# Mutating a minibinder against a hemerythrin-like protein

The target is a hemerythrin-like domain-containing protein from Gammaproteobacteria.

Target sequence: MYTLEELQEQNNEISALCNVLAVLLEHPELRTNAFVCELLKRFREKVWMHLVFEDNPIYSELARHPDQAFSAVAEAFHDSAKEIRKRFAHYVKHACDPAAEQDLGEARAIIALIRERLAYESEQVFPLVRAHQQAGWRRD

Starting minibinder, 64 residues: MTKEEREELTKELEQVIAVVEPKKGKKKLYKSLKFVFRLEGKEYGDEELFSSIIDILDEIQASP

Co-folded model of the target and the binder:
């Protein structure tokens, strides 16, 4: 089970990959480059593992909160993770296929979506979970 | 890693660097790539492969 500190470290690692891929994916001639495709595979795996492992513990923590504002965040958090996983899996499946059409706009959109999710996590979600854990009187 | 595998990887990495050259971001790209591959080698136990990638990037960066 990951701590919030560990999840923040994963955010930093994924952000570093976003910075590299944001540069490389602007060059369509690189889509058949074995190195770039390996980076995309690892990026997908890292994002997927991050979203999957954080989802259940964070969703469960916030969804049980009596304040509806917390459960609304939990629902949005869960739904956003599902959307990102679906869209990202679809993109990566075809990104390195030489027969597939290039979609530079989708590459940019995927990177932006992941960056927005990481910011949402660090600026809003993780602070809520930390505050809830520190309250103590609600649960251990 | 075989000599042929290393040569092929070097060609692939040179292609990546060539498309970014002569951009001001080239130095940042080398730094970011090395950082990412040091992390990946540690996490996935492929330290020999990722160390070879680091060595190749250093060789390319040192070549004028």
């Amino acid at each position: 089970m990951y701590t919030l500190e560990e999840l923040q470290e994963q955010n930093n690692e994924i952000s570093a990959l976003c910075n590299v891929l944001a540069v490389l994916l602007e060059h369509p001639e690189l889509r058949t480059n074995a190195f770039v495709c390996e980076l995309l595979k690892r990026f997908r795996e890292k994002v997927w593992m991050h979203l999957v492992f954080e989802d259940n513990p964070i969703y469960s923590e916030l969804a049980r909160h009596p304040d509806q504002a917390f459960s609304a965040v939990a629902e949005a958090f869960h739904d956003s993770a599902k959307e990102i996983r679906k869209r990202f899996a679809h993109y990566v499946k075809h990104a390195c296929d030489p027969a597939a059409e290039q979609d530079l706009g989708e590459a940019r959109a995927i990177i932006a979506l992941i960056r927005e999710r990481l910011a949402y996590e660090s600026e809003q979600v993780f602070p809520l979970v930390r505050a809830h854990q520190q309250a103590g009187w609600r649960r251990d | 890693m075989t000599k042929e595998e290393r040569e092929e990887l070097t060609k692939e990495l040179e292609q990546v660097i060539a498309v970014v050259e002569p951009k001001k971001g080239k130095k940042k790209l080398y730094k970011s790539l090395k950082f990412v591959f040091r992390l990946e080698g540690k996490e996935y136990g492929d330290e020999e492969l990722f160390s070879s990638i680091i060595d190749i990037l250093d060789e390319i960066q040192a070549s004028p």

All structures and outcomes here are computed predictions, with nothing measured by experiment.

1. Does F35L, in the binder's second helix, reduce its affinity for the target? Probably yes: predicted affinity seems to decrease. The binder's F35 rests its aromatic ring against target A16, whose small side chain leaves room for a bulky neighbor. With leucine there, the binder can no longer be placed on the target with confidence. Leucine is also hydrophobic, but it may lack the reach to cover this spot. The starting design remains the incumbent, the best design so far and the basis for the next trial.

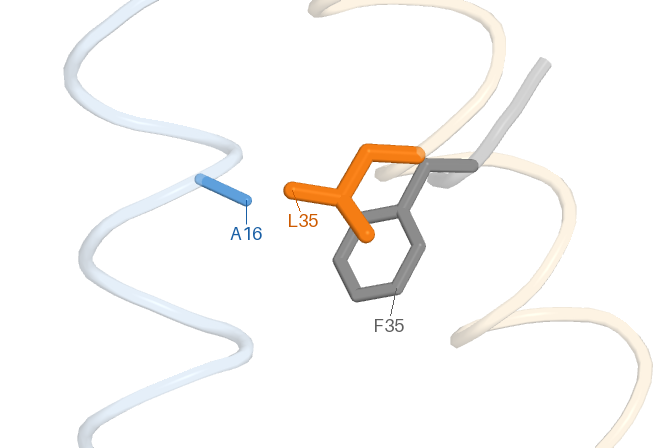
Binder mutation F35L beside target A16, with the old side chain in gray, the new one in orange and the target in blue. Dashes in these pictures mark polar contacts in a single prediction; the text counts only contacts that most of the models share.

2. What does V36I, also in helix 2, do to the interaction with the target? It is predicted to tighten it. Isoleucine touches target A16 and L17 just as valine does, and its extra carbon may fill this nonpolar patch more snugly in the present design. Elsewhere, binder L29 gains contact with target V20, while binder E40 comes near the like-charged target E13. Binder E12 loses a hydrogen bond to target N33, and binder V19 loses touch with target E29. These mixed shifts leave the source of the gain uncertain. V36I is carried forward.

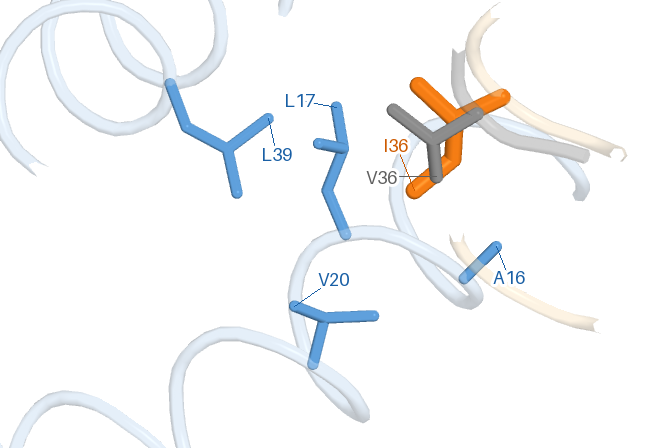
Binder mutation V36I with target A16, L17, V20 and L39.

3. For binding to the target, is the F35K variant an upgrade or a downgrade? A large downgrade, by prediction. The binder's phenylalanine lies against target A16, whereas the lysine variant has no reliable binding arrangement. A positive charge might look attractive with target E13 nearby, but a charged group is costly to shield from water and is probably a poor substitute for a nonpolar ring. The incumbent keeps F35.

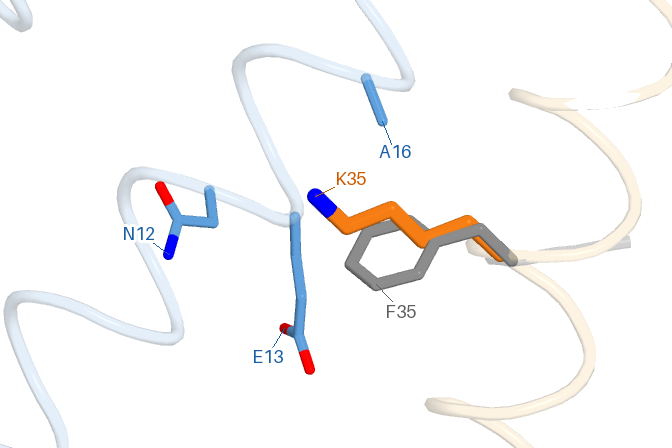
Binder mutation F35K with target N12, E13 and A16.

4. Relative to the incumbent, would K28E be expected to raise or lower binding? Lower it, most likely. Neither lysine nor glutamate at this helix 2 position holds a lasting contact with the target. Elsewhere, binder E12 regains its hydrogen bond to target N33, and binder E40 loses both its unfavorable proximity to target E13 and its salt bridge to target K46. The charge reversal may act indirectly, since the contacts offer no clear explanation. K28 stays.

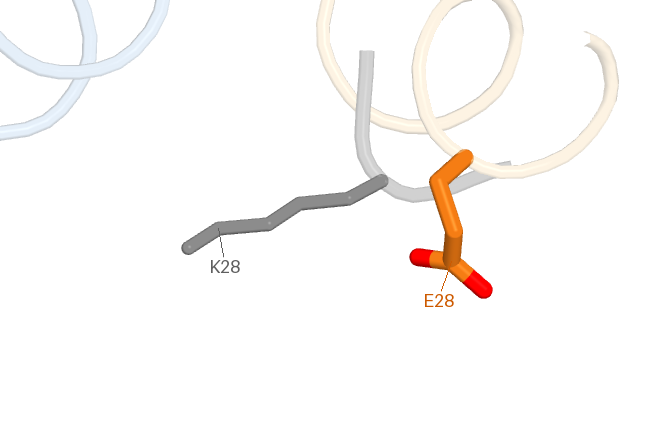
Binder mutation K28E, with no target residue close enough to draw.

5. Consider V19A, in the binder's first helix: does it raise, lower or preserve binding? It lowers predicted binding sharply. Valine nestles against target H27 and L30, and trimming it to alanine leaves the binder's placement uncertain. The likely reason is that a lone methyl group cannot fill the space that the branched side chain occupies. The incumbent keeps V19.

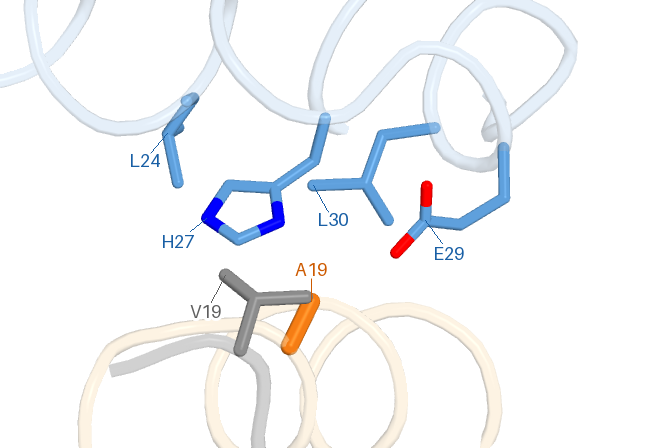
Binder mutation V19A with target L24, H27, E29 and L30.

6. Would the binder bind better or worse after L13A? Far worse, according to the prediction. L13, in helix 1, leans on the target's own F35, a good pairing of an aliphatic side chain with an aromatic ring. The alanine variant yields no trustworthy complex. Alanine generally suits a helix, so lost hydrophobic packing is a more plausible cause than a weakened helix. L13 is retained.

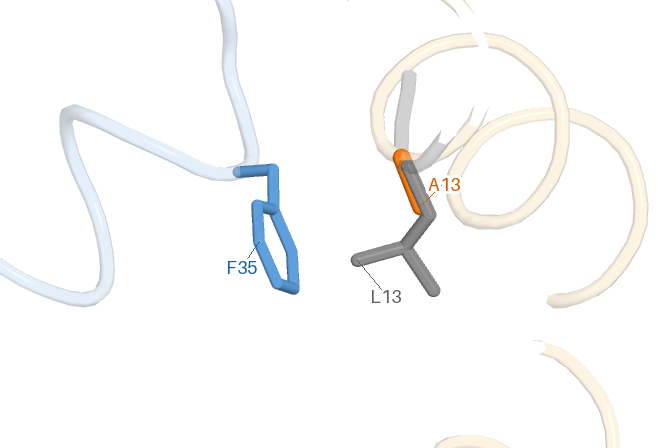
Binder mutation L13A with target F35.

7. Does V16Y reduce the binder's affinity for the target? Yes, computed affinity falls steeply. V16 sits between L13 and V19 on the same face of binder helix 1, where it meets target L24. With tyrosine, no convincing binding mode emerges. A site that suits a compact valine probably has too little room for a large ring with a polar tip. The incumbent is unchanged.

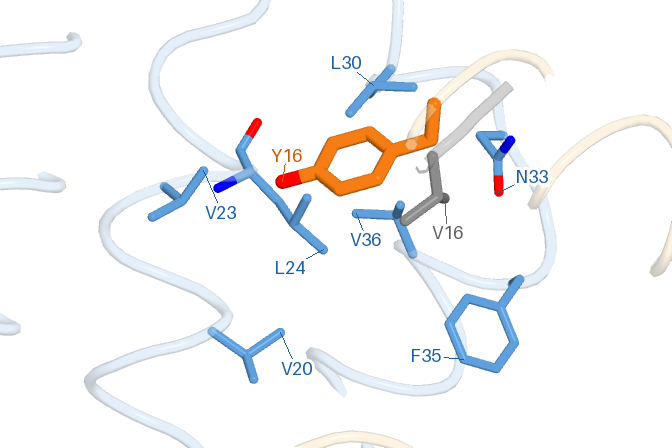
The V16Y variant laid onto the earlier design's pose, with target V20, V23, L24, L30, N33, F35 and V36.

8. What does F35L do to the interaction now that the binder carries I36? It is predicted to loosen it greatly. Phenylalanine again contacts target A16, and the leucine variant again has no dependable position on the target. The larger neighbor evidently does not make up for the missing ring, which reinforces the tentative result of trial 1. The binder keeps F35.

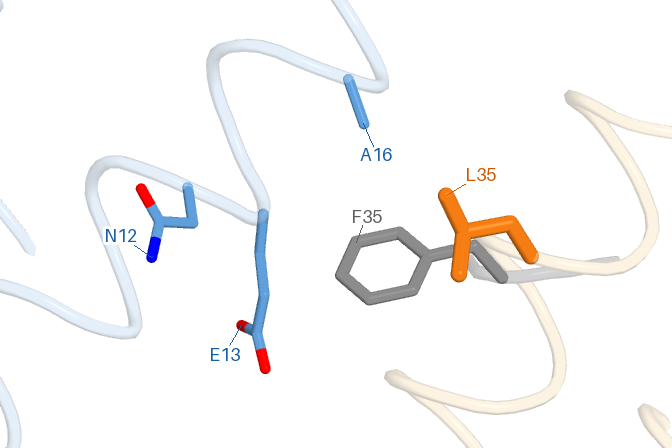
Binder mutation F35L with target N12, E13 and A16.

9. Is E12D, in helix 1, an upgrade or a downgrade for binding? A predicted upgrade. Glutamate has a backbone hydrogen bond to target N33 and touches target A34. Aspartate preserves that bond but settles against N33 itself, and binder I53, in helix 3, picks up contact with target F35. The charge is the same, so the benefit may come from a shorter side chain fitting more neatly beside this target loop. E12D joins V36I in the incumbent.

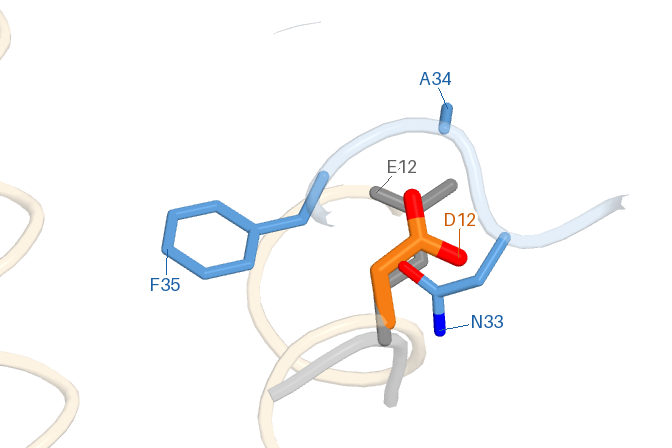
Binder mutation E12D with target N33, A34 and F35.

10. Would K23Y, in the loop after helix 1, be expected to raise or lower binding relative to the incumbent? Raise it, most likely. The lysine has no steady partner, while tyrosine lies against target V23 and H27 and forms a hydrogen bond with H27. A ring that offers both a broad surface and a polar group seems well matched to that pair.

The rest of the interface adjusts too. Binder Q15 gains a hydrogen bond to the backbone of target E29, binder V19 touches E29 again, and binder K28 comes near the like-charged target R115. Binder L33 and F37 lose their contacts with target F35 and L39, respectively, and binder E40 gives up its salt bridge to target K46. K23Y is carried forward.

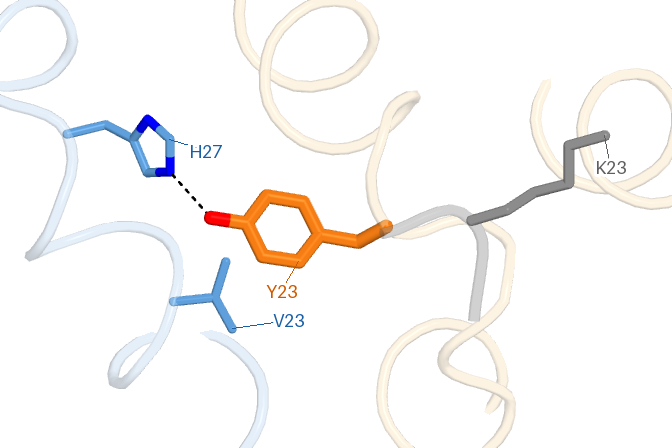
Binder mutation K23Y with target V23 and H27, the old binder laid onto the new pose.

11. Consider E43L, in helix 2: does it raise, lower or preserve binding? It preserves predicted binding. Glutamate both lies along target R42 and forms a salt bridge with it, while leucine keeps only the packing. This suggests that the salt bridge adds little net benefit, as is common for charge pairs that compete with water. The incumbent keeps E43.

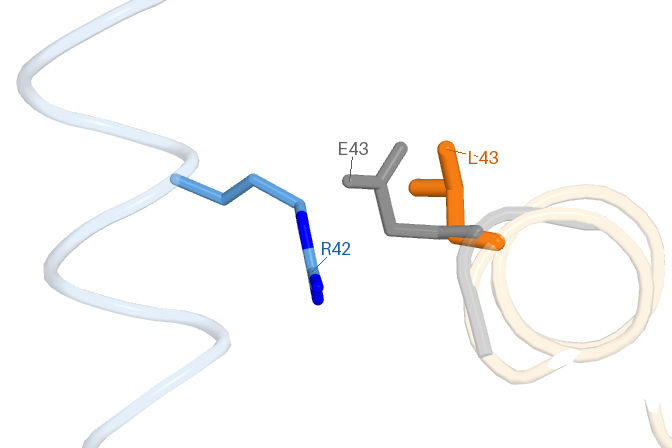
Binder mutation E43L with target R42.

12. Would the binder bind better or worse after E43Y? Neither; binding is expected to be similar. Tyrosine stays against target R42 and trades the salt bridge for hydrogen bonds to target E13 and K46. Glutamate, leucine and tyrosine all touch R42 and fare alike, so the particular polar contacts here appear to matter little. Again, E43 stays.

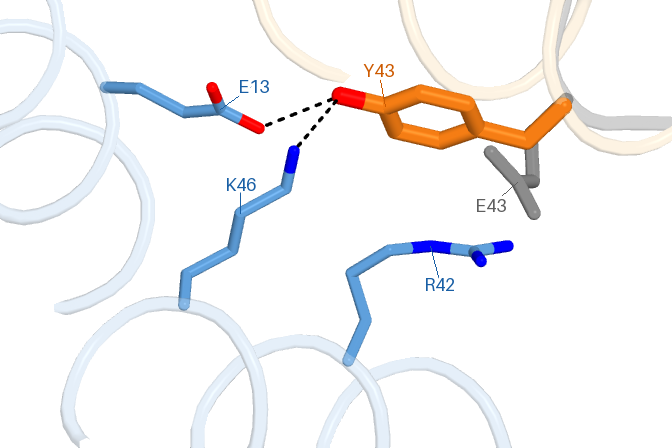
Binder mutation E43Y with target E13, R42 and K46.

13. Does F35M reduce the binder's affinity for the target? No, modelled affinity seems steady. In the incumbent, the phenylalanine contacts target E13 and A16, whereas methionine contacts target N12 and E13. An aromatic ring is therefore not required in this design. Long, flexible and uncharged, methionine may supply reach that leucine lacks without the cost of lysine's charge, although those two were tried in earlier incumbents. With no gain to adopt, the binder keeps F35.

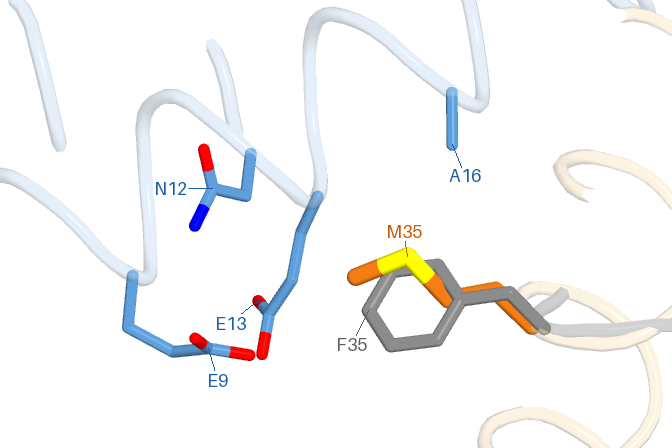
Binder mutation F35M with target E9, N12, E13 and A16.

14. What does I36V, a return to the starting residue, do to the interaction? Nothing notable; it is predicted to hold. Isoleucine now touches target A16, L17 and L39, and valine meets the same residues along with target V20. Binder S32 gains packing against target N19, while binder L29 loses it against target V20. The advantage of isoleucine in trial 2 seems to depend on the surrounding design, which has since changed. I36 remains in the incumbent.

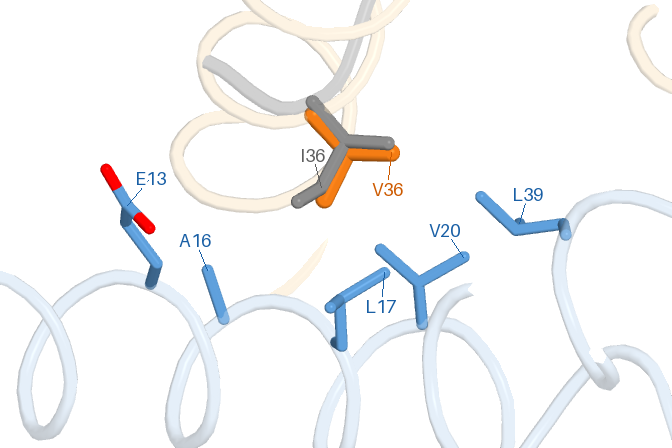
Binder mutation I36V with target E13, A16, L17, V20 and L39.

15. For binding to the target, is K28R an upgrade or a downgrade? Neither; the prediction is a sideways move. Arginine reaches target N19, and binder S32 also gains packing there. Like lysine, however, arginine puts a positive charge near target R115. Both basic residues fare alike, while glutamate did worse in an earlier incumbent, so charge may matter here in a way the local contacts do not explain. K28 is kept.

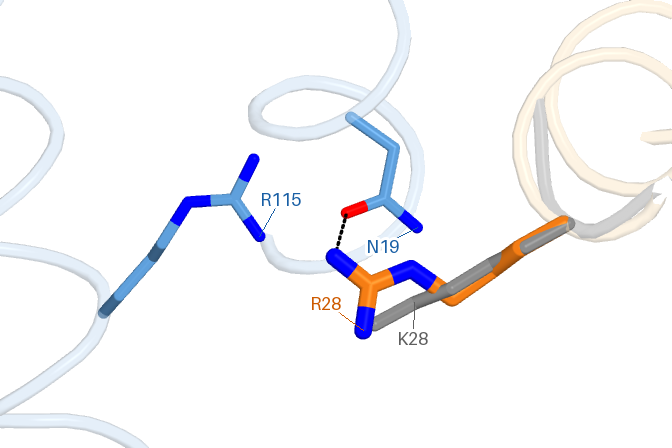
Binder mutation K28R with target N19 and R115.

16. Relative to the incumbent, would L33V be expected to raise or lower binding? Neither; it would likely leave binding unchanged. Both side chains at this helix 2 position touch target V20. Binder Y23 loses its packing against target H27, and binder L29 loses contact with target V20, at no evident cost. A smaller hydrophobic residue appears sufficient here, but the incumbent keeps L33.

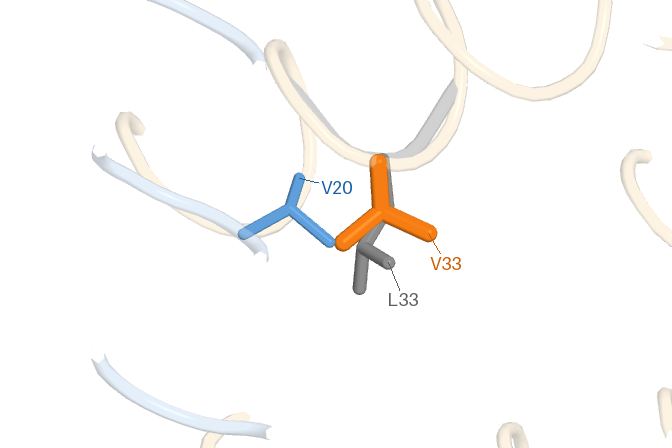
Binder mutation L33V with target V20.

17. Consider Y23D: does it raise, lower or preserve binding? It lowers predicted binding by a wide margin. Aspartate makes no lasting contact with the target, giving up tyrosine's packing against target V23 and H27 and its hydrogen bond to H27. Binder Q15 and V19 also let go of target E29, and binder L9 leaves target F35. Binder L33, F37 and E40 gain contacts with target F35, L39 and K46, respectively, but these evidently do not compensate. Together with trial 10, this suggests that the ring helps anchor the loop in a way neither charged residue can. Y23 stays.

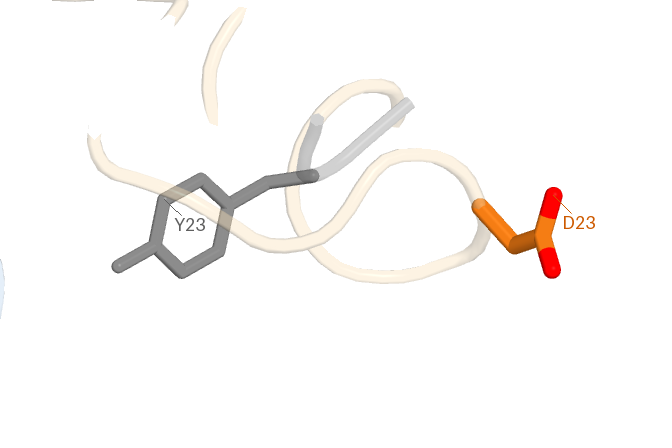
Binder mutation Y23D, the old binder laid onto the new pose, with no target residue close enough to draw.

The best design overall carries E12D+K23Y+V36I. It is predicted to bind far better than the starting design, and its interface is modelled with confidence.

Final sequence: MTKEEREELTKDLEQVIAVVEPYKGKKKLYKSLKFIFRLEGKEYGDEELFSSIIDILDEIQASP

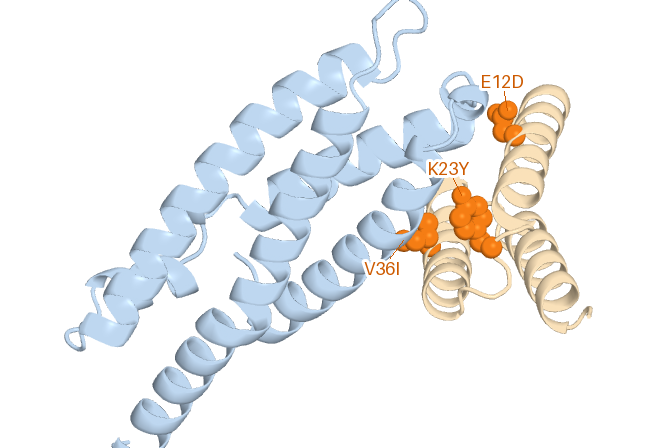
The whole final complex, with the target in pale blue, the binder in pale orange and the side chains that differ from the start as orange spheres.

What does this target want from a binder? The predictions favor closely fitted hydrophobic side chains on the binder's first two helices, supported by hydrogen bonds to the target's loop residues. On helix 1, that means L13 against target F35, a compact V16 against target L24, and V19 against target H27, E29 and L30. They also favor the shorter aspartate at binder position 12, beside target N33, and tyrosine at binder position 23, against target V23 and H27.

On helix 2, the predictions favor a long nonpolar side chain at position 35, either phenylalanine or methionine, near target E13. Position 36 suits a branched hydrophobic residue against target A16 and L17, with isoleucine ahead at first and valine comparable in the final design. There is also latitude at position 33 (leucine or valine), position 43 (glutamate, leucine or tyrosine) and position 28 (lysine or arginine).

The binder changes to avoid, by these predictions, are shrinking position 13 or 19 to alanine, putting a bulky tyrosine at 16, placing leucine or lysine at 35, and introducing an acidic residue at 23 or 28.